# Minibinder interface with a Eurotiales endo-arabinanase

The target is an arabinan endo-1,5-alpha-L-arabinosidase from Eurotiales, an enzyme that cuts the plant polysaccharide arabinan. The site is formed mostly by loops, with a mix of aromatic, nonpolar and charged side chains, and it faced helices 1 and 3 of a 63-residue minibinder.

Target sequence: MSKPLLAAAAALSIQSTLAIPHRVLDTNFPDPSLIKTHDGFYSFATSGNGVNAQIAFSSDFTTWELQKGKDALPGPFPEWVAEKPSIWAPDVAELDDGSFVMYFSATAKGNSSKHCVGTATARSVTGPYTPNDKPLACPIEKGGAIDPAGFNDGGKRYVVYKVDGNSLNKKGSTHPTPLMLQPVKSDGVTPDGEAIQLLDRDSNDGPLIEAPSLAKGKDGTYYLSFSSNMYNTKKYDVSYATAKNIKGPWTKASDPNAPLLKSGDSAEDGKLAGPGGSSFVEGGKGKILFHAFRNGEDMKQGRAVWAADIVLDGGKIRIS

Starting binder: MDVKDLVDWVKDFYEMTKNQDALKLLSKVYKMLKDNDGKLSEEDLDDSFSEFFQIYYKAKLEE

Backbone model:
């Protein structure tokens, strides 16, 4: 047997028998989104490695390659975006006509301590994406909005996002961080009614929740993953809630079923530290990407990417 | 959200990041508690949370 064939067989065997996450990108690639296309899988991440919206590709979900120097969202940016923006947590969906929409967080013009959620479109999954001249969600008075993720529920399209209440700098306010559901039309960009609150932090979540992602199981149960606590601490996690209807009521999963991922959990080469920012696969089933501390102990070398297969069954998520 | 939450979250953030503004905030909160018989006014508590979240956001933006 050739060396490459033996190595590939060994890798596949290990993954299928261990039911644990595997590190797939060893570079700073935070908030990895996940889309399946006809040619494989793409991930998009927060600004880094010299670009606004990072891109990675895998044909098999196992071997991933950073698309070095390729920027999915190169600009120019419209008037609502700050001149030198931070672009966070891009998420991509395929539209019915085979084009693509990206949802992204961008530093708001005139409010450098806050972000708004925008939309951008492209003909190719890798872009370049052209940002629209109006944001999708820009609740500046509530702290702004970040971490958008698209969801297609049998032809009905939604964007879930976090209201970034922890970014408020005003006295006398609580700092709610609700996860909101914005229905959108089939074009993926036009609002179709009012946004609805799905979930917010409680005392078990620490100071905030963020990084929402939606999936639906075969039994019709909806799953909303999110991260609790601060992204740069070991208390960061991947938690989730379930609902029978996408609009709710939503019930948070608890011990022993949640968090799904936390510091100290096993991965291919050691224990995870600060896992979070998880995305269910768009256009497919049974897969997630998430980030954790690249070093395994602290944030100094950024957040690398892990992948896992999952099962959504009976209101529970299991790493498979 | 109460003063125990504030102290715990600022300590966790400092322990992981070594952010000097977080350390300064923690020191200010301990001084206020010492000066006020273990209590913070509603205004001082709210100001301290707002300052912490500003420190948090700035660190995130600089990442």
């Amino acid at each position: 047997m050739s060396k490459p064939l033996l190595a590939a067989a060994a890798a596949l065997s290990i993954q299928s028998t261990l039911a644990i996450p595997h590190r797939v990108l060893d570079t700073n690639f935070p908030d990895p989104s996940l889309i399946k296309t006809h040619d494989g899988f793409y991930s998009f991440a927060t600004s880094g490695n010299g670009v606004n919206a990072q891109i990675a590709f895998s044909s098999d979900f196992t071997t991933w390659e950073l698309q070095k120097g390729k920027d999915a969202l190169p600009g120019p940016f419209p008037e609502w975006v700050a001149e030198k923006p931070s672009i966070w947590a891009p998420d991509v969906a395929e539209l019915d006509d085979g084009s693509f929409v990206m949802y992204f967080s961008a530093t708001a013009k005139g409010n450098s301590s806050k972000h708004c959620v925008g939309t951008a479109t492209a003909r190719s999954v890798t872009g370049p994406y052209t940002p629209n001249d109006k944001p999708l969600a820009c609740p500046i008075e509530k702290g702004g909005a970040i971490d958008p993720a698209g969801f297609n529920d049998g032809g009905k399209r939604y964007v879930v996002y976090k209201v970034d209440g922890n970014s408020l700098n005003k006295k006398g306010s609580t700092h709610p961080t609700p996860l909101m559901l914005q229905p959108v039309k089939s074009d993926g960009v036009t609002p179709d009614g009012e946004a609805i609150q799905l979930l917010d932090r409680d005392s078990n979540d620490g100071p905030l929740i963020e990084a929402p992602s939606l999936a639906k199981g075969k039994d019709g149960t909806y799953y909303l993953s999110f991260s609790s606590n601060m992204y740069n601490t070991k208390k960061y996690d991947v938690s989730y809630a379930t609902a029978k209807n996408i609009k709710g009521p939503w019930t948070k999963a608890s011990d022993p079923n949640a968090p799904l991922l936390k510091s100290g959990d096993s991965a291919e080469d050691g224990k995870l530290a600060g896992p979070g920012g998880s995305s269910f696969v768009e256009g497919g089933k049974g897969k997630i990407l998430f980030h954790a501390f690249r070093n395994g102990e602290d944030m100094k070398q950024g957040r690398a990417v892990w992948a896992a297969d999952i099962v959504l069954d009976g209101g529970k998520i299991r790493i498979s | 959200m109460d003063v125990k939450d504030l102290v715990d979250w600022v300590k966790d953030f400092y322990e992981m990041t070594k952010n000097q503004d977080a350390l300064k905030l923690l020191s200010k909160v301990y001084k206020m508690l010492k000066d006020n018989d273990g209590k913070l006014s509603e205004e001082d508590l709210d100001d301290s949370f707002s300052e912490f979240f500003q420190i948090y956001y700035k660190a995130k933006l600089e990442e």

All structures and binding outcomes here came from computation rather than experiment. Each candidate carried replacements in the binder and was compared with its parent, the best design up to that point.

## Helix 1 and the target's P207 and K235

The first candidate was W9D/D12A. Binder W9 had rested against target G206 and P207, and binder D12 had formed a salt bridge with target K235. Predicted engagement of the target fell sharply, and the starting design remained the parent. The model could not place the variant reliably, so its contacts were unknown. Trading a broad indole ring for a small carboxylate probably removed useful nonpolar contact, although the salt bridge was given up at the same time.

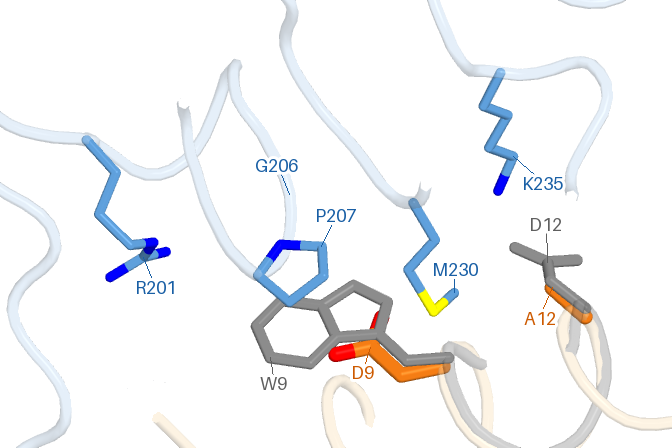
W9D/D12A overlaid on the parent's pose near target G206, P207 and K235, with old side chains gray, new ones orange and target residues blue. Here and below, any dashes link polar atoms that lie close in one sampled model; a bond that most other predictions lack is treated as absent in the text.

W9Y/Y57F changed the same tryptophan along with binder Y57 on helix 3. That tyrosine had touched target W88, S113 and S167, with hydrogen bonds to H115 and the backbone of S113 and K114. The modelled interaction suffered badly, leaving no dependable pose. Both positions stayed aromatic, so the size of the indole, the tyrosine hydroxyl, or both may have mattered.

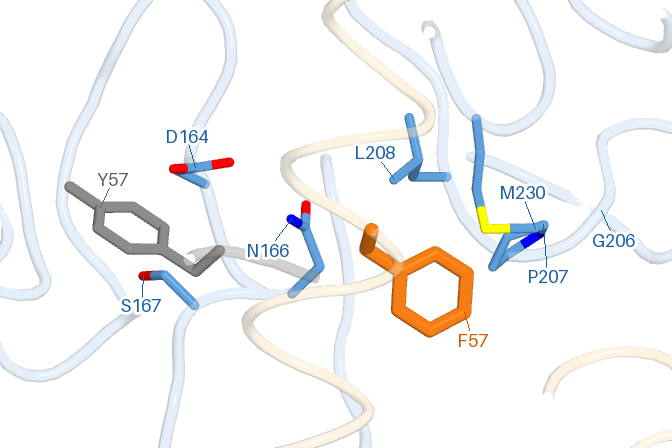
Y57F overlaid on the parent's pose, with target D164, N166, S167 and P207.

## Helix 3 and the binder's C terminus

In S50R/E63N, binder S50 had hydrogen-bonded to the backbone of target K170. Binder E63, the terminal residue, had lain against target Y231 and M299 and paired with R303. The expected effect on affinity was strongly detrimental, and the binding mode became uncertain. Arginine may have been too bulky and positive for a lysine-bearing loop, while asparagine was shorter than glutamate and could not form a salt bridge.

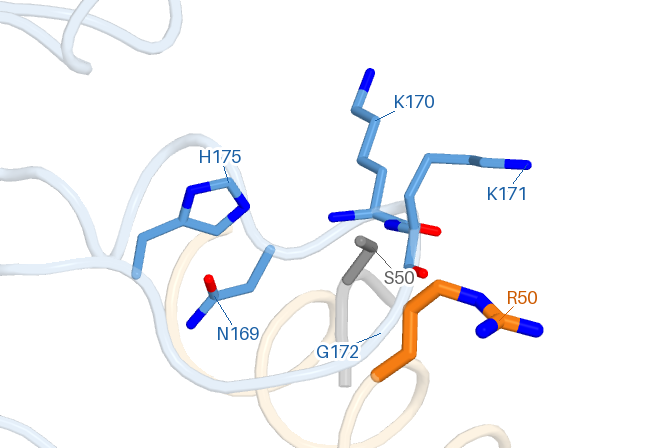
S50R beside target N169, K170, K171 and G172.

F53A/Q54K replaced two neighbors. Binder F53 had contacted target N166, H175 and P207, and binder Q54 had touched target N169. Computed engagement waned greatly, with no trustworthy complex to inspect. Alanine probably left a gap where the ring had been, and the added lysine may have been unwelcome near target K170.

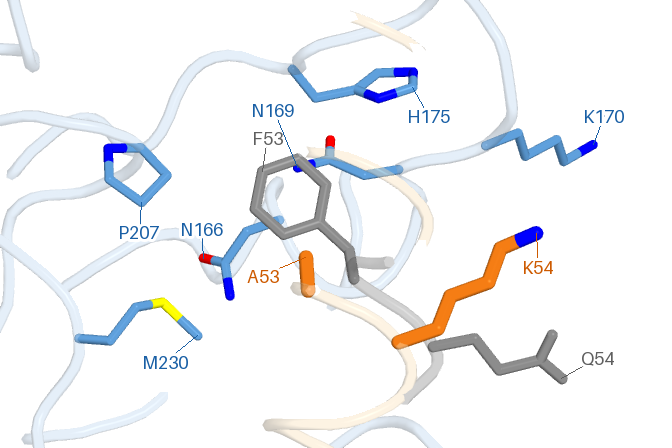
F53A/Q54K with target N166, N169, H175 and P207.

Y57F/E63D altered the binder tyrosine that bonded to target S113, K114 and H115, and the glutamate that paired with target R303. The predicted interaction was much poorer, and its geometry was unresolved. Both replacements were chemically conservative, but phenylalanine has no hydroxyl and aspartate has less reach. Either could have broken a precisely placed polar contact.

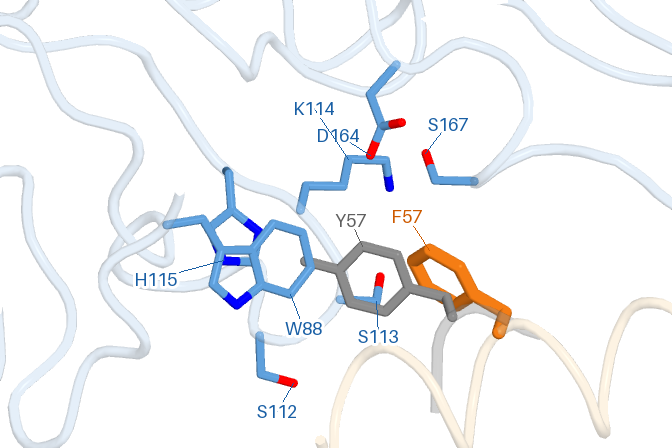
Y57F with target W88, S113, K114 and H115.

S50A/L61E changed the binder serine that bonded to the backbone of target K170, and the leucine that leaned on target W88. The modelled effect on affinity was a large loss, without a credible placement of the binder. The missing serine hydroxyl and the new charge beside a tryptophan were both possible causes.

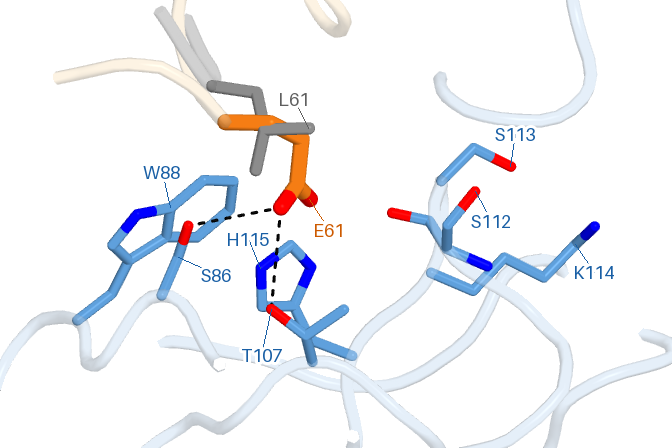
L61E with target S86, W88, T107 and S113.

D46Q/S50Q acted along one target loop, where binder D46 had touched G172 and binder S50 had bonded to K170. Engagement was predicted to drop steeply, and the model settled on no clear arrangement. Glutamine can form hydrogen bonds but may have been too long for the serine's place. The binder also lost a negative charge near target K170 and K171.

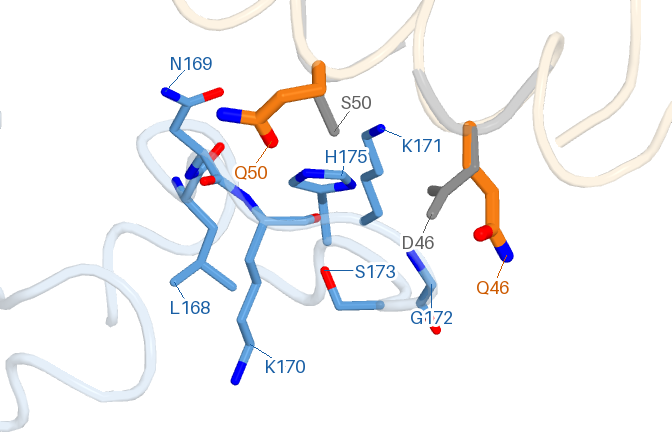
D46Q/S50Q overlaid on the parent's pose along target N169 to S173.

Y56F/Y57D replaced adjacent binder tyrosines. Y56 had sat against target L208, M230 and Y231, while Y57 had held its hydrogen bonds around target S113 to H115. The computed interaction suffered severely and yielded no reliable structure. Aspartate was the more drastic change, lacking both the ring and the reach of tyrosine, but the cost of Y56F could not be separated from it.

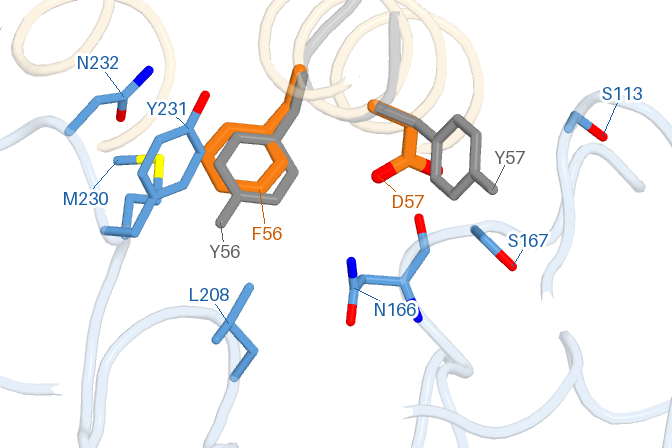
Y56F/Y57D overlaid on the parent's pose, with target S113, S167, L208, M230 and Y231.

## Contacts at target K235, W88 and R303

D12A/L61E combined two replacements already tried with other partners. Binder D12 had paired with target K235, and binder L61 had contacted target W88. The predicted effect on affinity was beneficial, and this candidate became the parent.

Binder A12 nestled against target T233 and K235, while binder E61 only grazed target S86, W88, T107, S112 and S113. Elsewhere, binder W9 gained contact with target M230 and K235, and binder M16 with target N232. Binder D46 lost target G172, and binder F53 lost target N166 and H175. The small alanine may have let helix 1 sit closer, though neither replacement could be credited alone. Since both were tolerated here, W9D and S50A became the likelier causes of the losses in those earlier pairings.

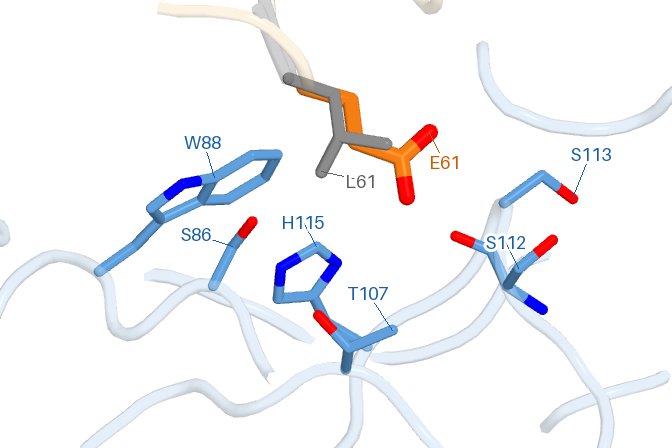
L61E among target S86, W88, T107, S112 and S113.

F49S/E63Q was built on this parent. Binder F49 had rested on target S173, and binder E63 had touched and hydrogen-bonded to target Y231 while pairing with R303. Modelled engagement intensified, and both replacements were carried into the next parent.

Binder S49 hydrogen-bonded to the backbone of target S173, and binder Q63 to target R303. Binder E61 now bonded to target S86 and lay against W88, while binder W9 lost contact with target K235. Serine plausibly suited the polar loop better than phenylalanine had. Glutamine kept the length of glutamate, unlike the asparagine and aspartate tried earlier, suggesting that reach mattered more than charge at position 63. All of these were paired changes, so that reading remained tentative.

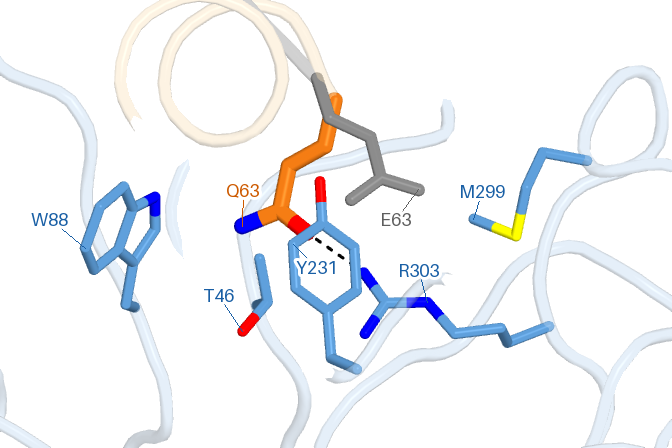
E63Q with target Y231, M299 and R303.

## The flanking loops and the aromatic contacts

S50H/A59V changed two binder residues that made little contact in the parent. S50 only brushed target N169, and A59 only brushed target Y231 and N232. The predicted interaction suffered heavily, and the binder's position became doubtful. Such faint contacts did not explain the loss. Larger side chains may have crowded the interface, and beta-branched valine is also less suited to a helix than alanine.

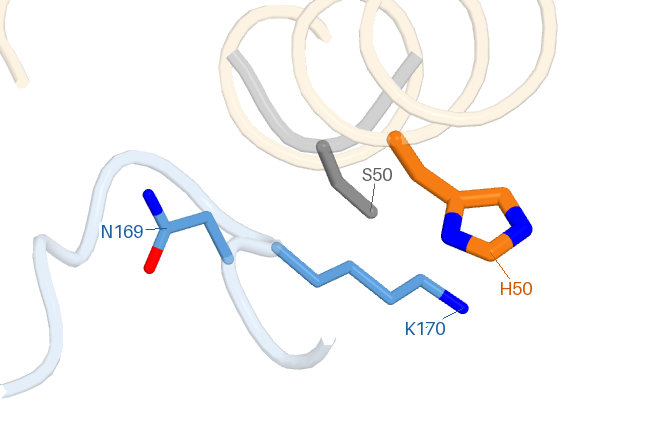
S50H beside target N169 and K170.

W9D/M16I replaced two broadly engaged residues of helix 1. Binder W9 had covered target T174, G206, P207 and M230. Binder M16 had contacted target N232, T233, K234, F293, E297 and D298, with a backbone-to-backbone hydrogen bond to M299. The expected effect on affinity was highly detrimental, and no convincing pose emerged. Isoleucine may have fitted poorly where flexible methionine had reached, but W9D could have accounted for the result by itself.

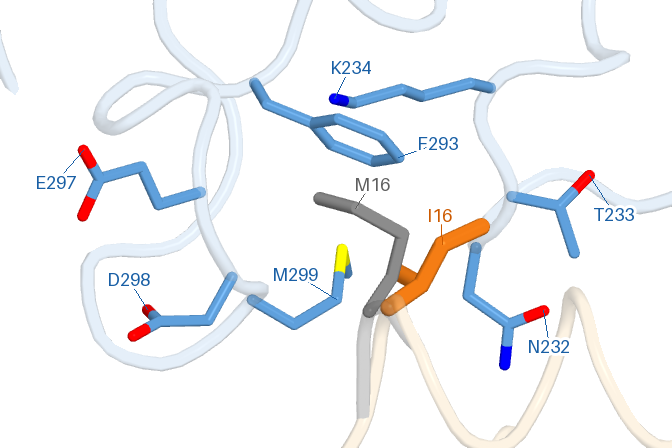
M16I overlaid on the parent's pose, with target N232, K234, F293 and M299.

In Y56I/E61K, binder Y56 had lain against target L208, M230 and Y231, and binder E61 had bonded to target S86 beside W88. Computed engagement waned markedly, leaving the contacts undetermined. Isoleucine probably could not cover the same surface as a flat ring, and the charge reversal may have disrupted the bond to S86.

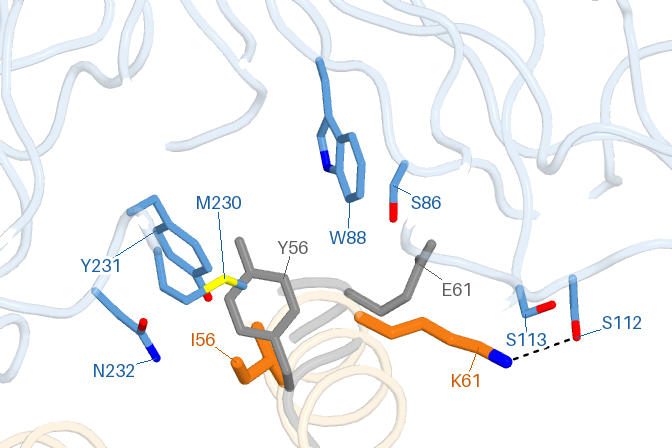
Y56I/E61K with target S86, W88, M230 and Y231.

D8E/W9D lengthened binder D8, which had formed a salt bridge with target K235, and replaced the tryptophan over target P207 and M230. The modelled interaction was far weaker and could not be located with confidence. D8E preserved the charge, so suspicion again fell on W9D, which had now accompanied a large loss with each of its partners.

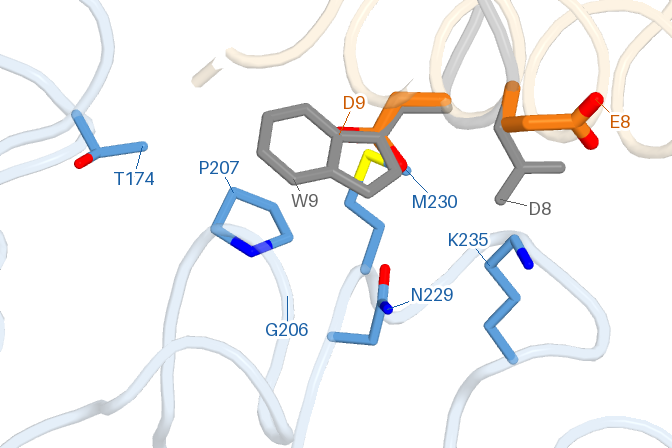
D8E/W9D overlaid on the parent's pose, with target G206, P207, M230 and K235.

M16I/S50H changed the binder methionine lodged among target N232 to K234 and F293, and the serine at the fringe of target N169. The predicted effect on affinity was severely detrimental, again without a usable structure. This time W9 was intact, which suggested that at least one of these two replacements fitted poorly, through branching at 16 or bulk at 50.

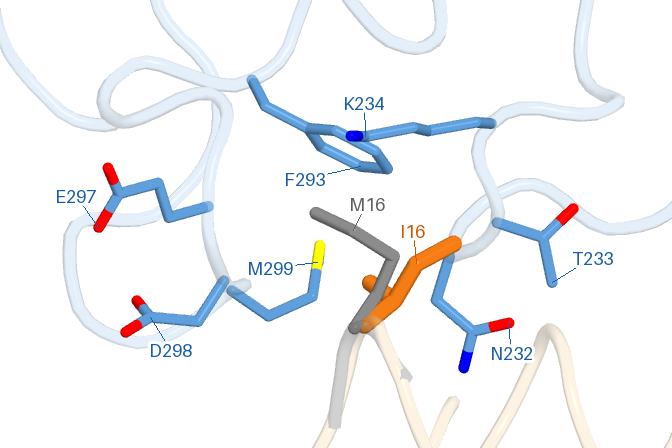
M16I overlaid on the parent's pose, with target T233, F293, E297 and D298.

## The resulting complex

The best design was D12A/F49S/L61E/E63Q. It was predicted to bind far better than the starting design, and its interface was modelled with confidence.

Final binder: MDVKDLVDWVKAFYEMTKNQDALKLLSKVYKMLKDNDGKLSEEDLDDSSSEFFQIYYKAKEEQ

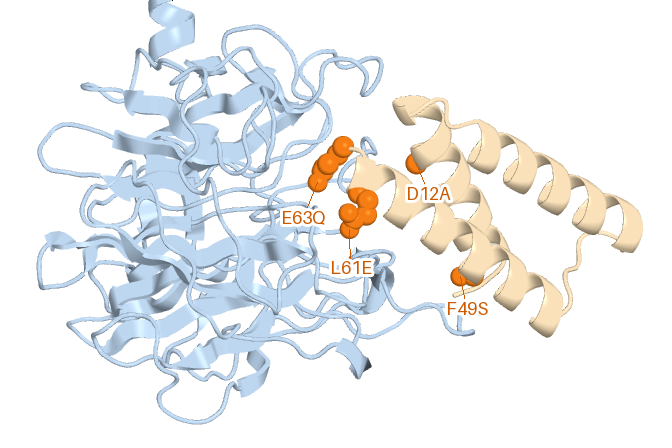
The final complex, with the target pale blue, the binder pale orange and side chains that differ from the start as orange spheres.

## What the target wants from a binder

The predictions favored large nonpolar side chains over the target's P207, L208, M230 and Y231, supplied by binder W9, F52, F53 and Y56. They also favored a flexible methionine at binder position 16, reaching target F293 and the N232 to K234 loop, and a tyrosine at 57, bonding to target H115 and the backbone of S113 and K114.

Around these, the preferred design had a small alanine at 12, serines at 49 and 50, glutamate at 61 for target S86, and glutamine at 63 for target R303. Binder D8 and K60 formed salt bridges with target K235 and E210. Neither was tested alone, and K60 also sat near the like charge of target K162.

The predictions argued most consistently against replacing binder W9, S50 or Y57. They also disfavored candidates that removed the rings at 53 or 56, branched the side chain at 16, shortened it at 63, or put lysine at 54 or 61. Because every candidate carried two replacements, these preferences were inferred from pairs rather than established for single positions.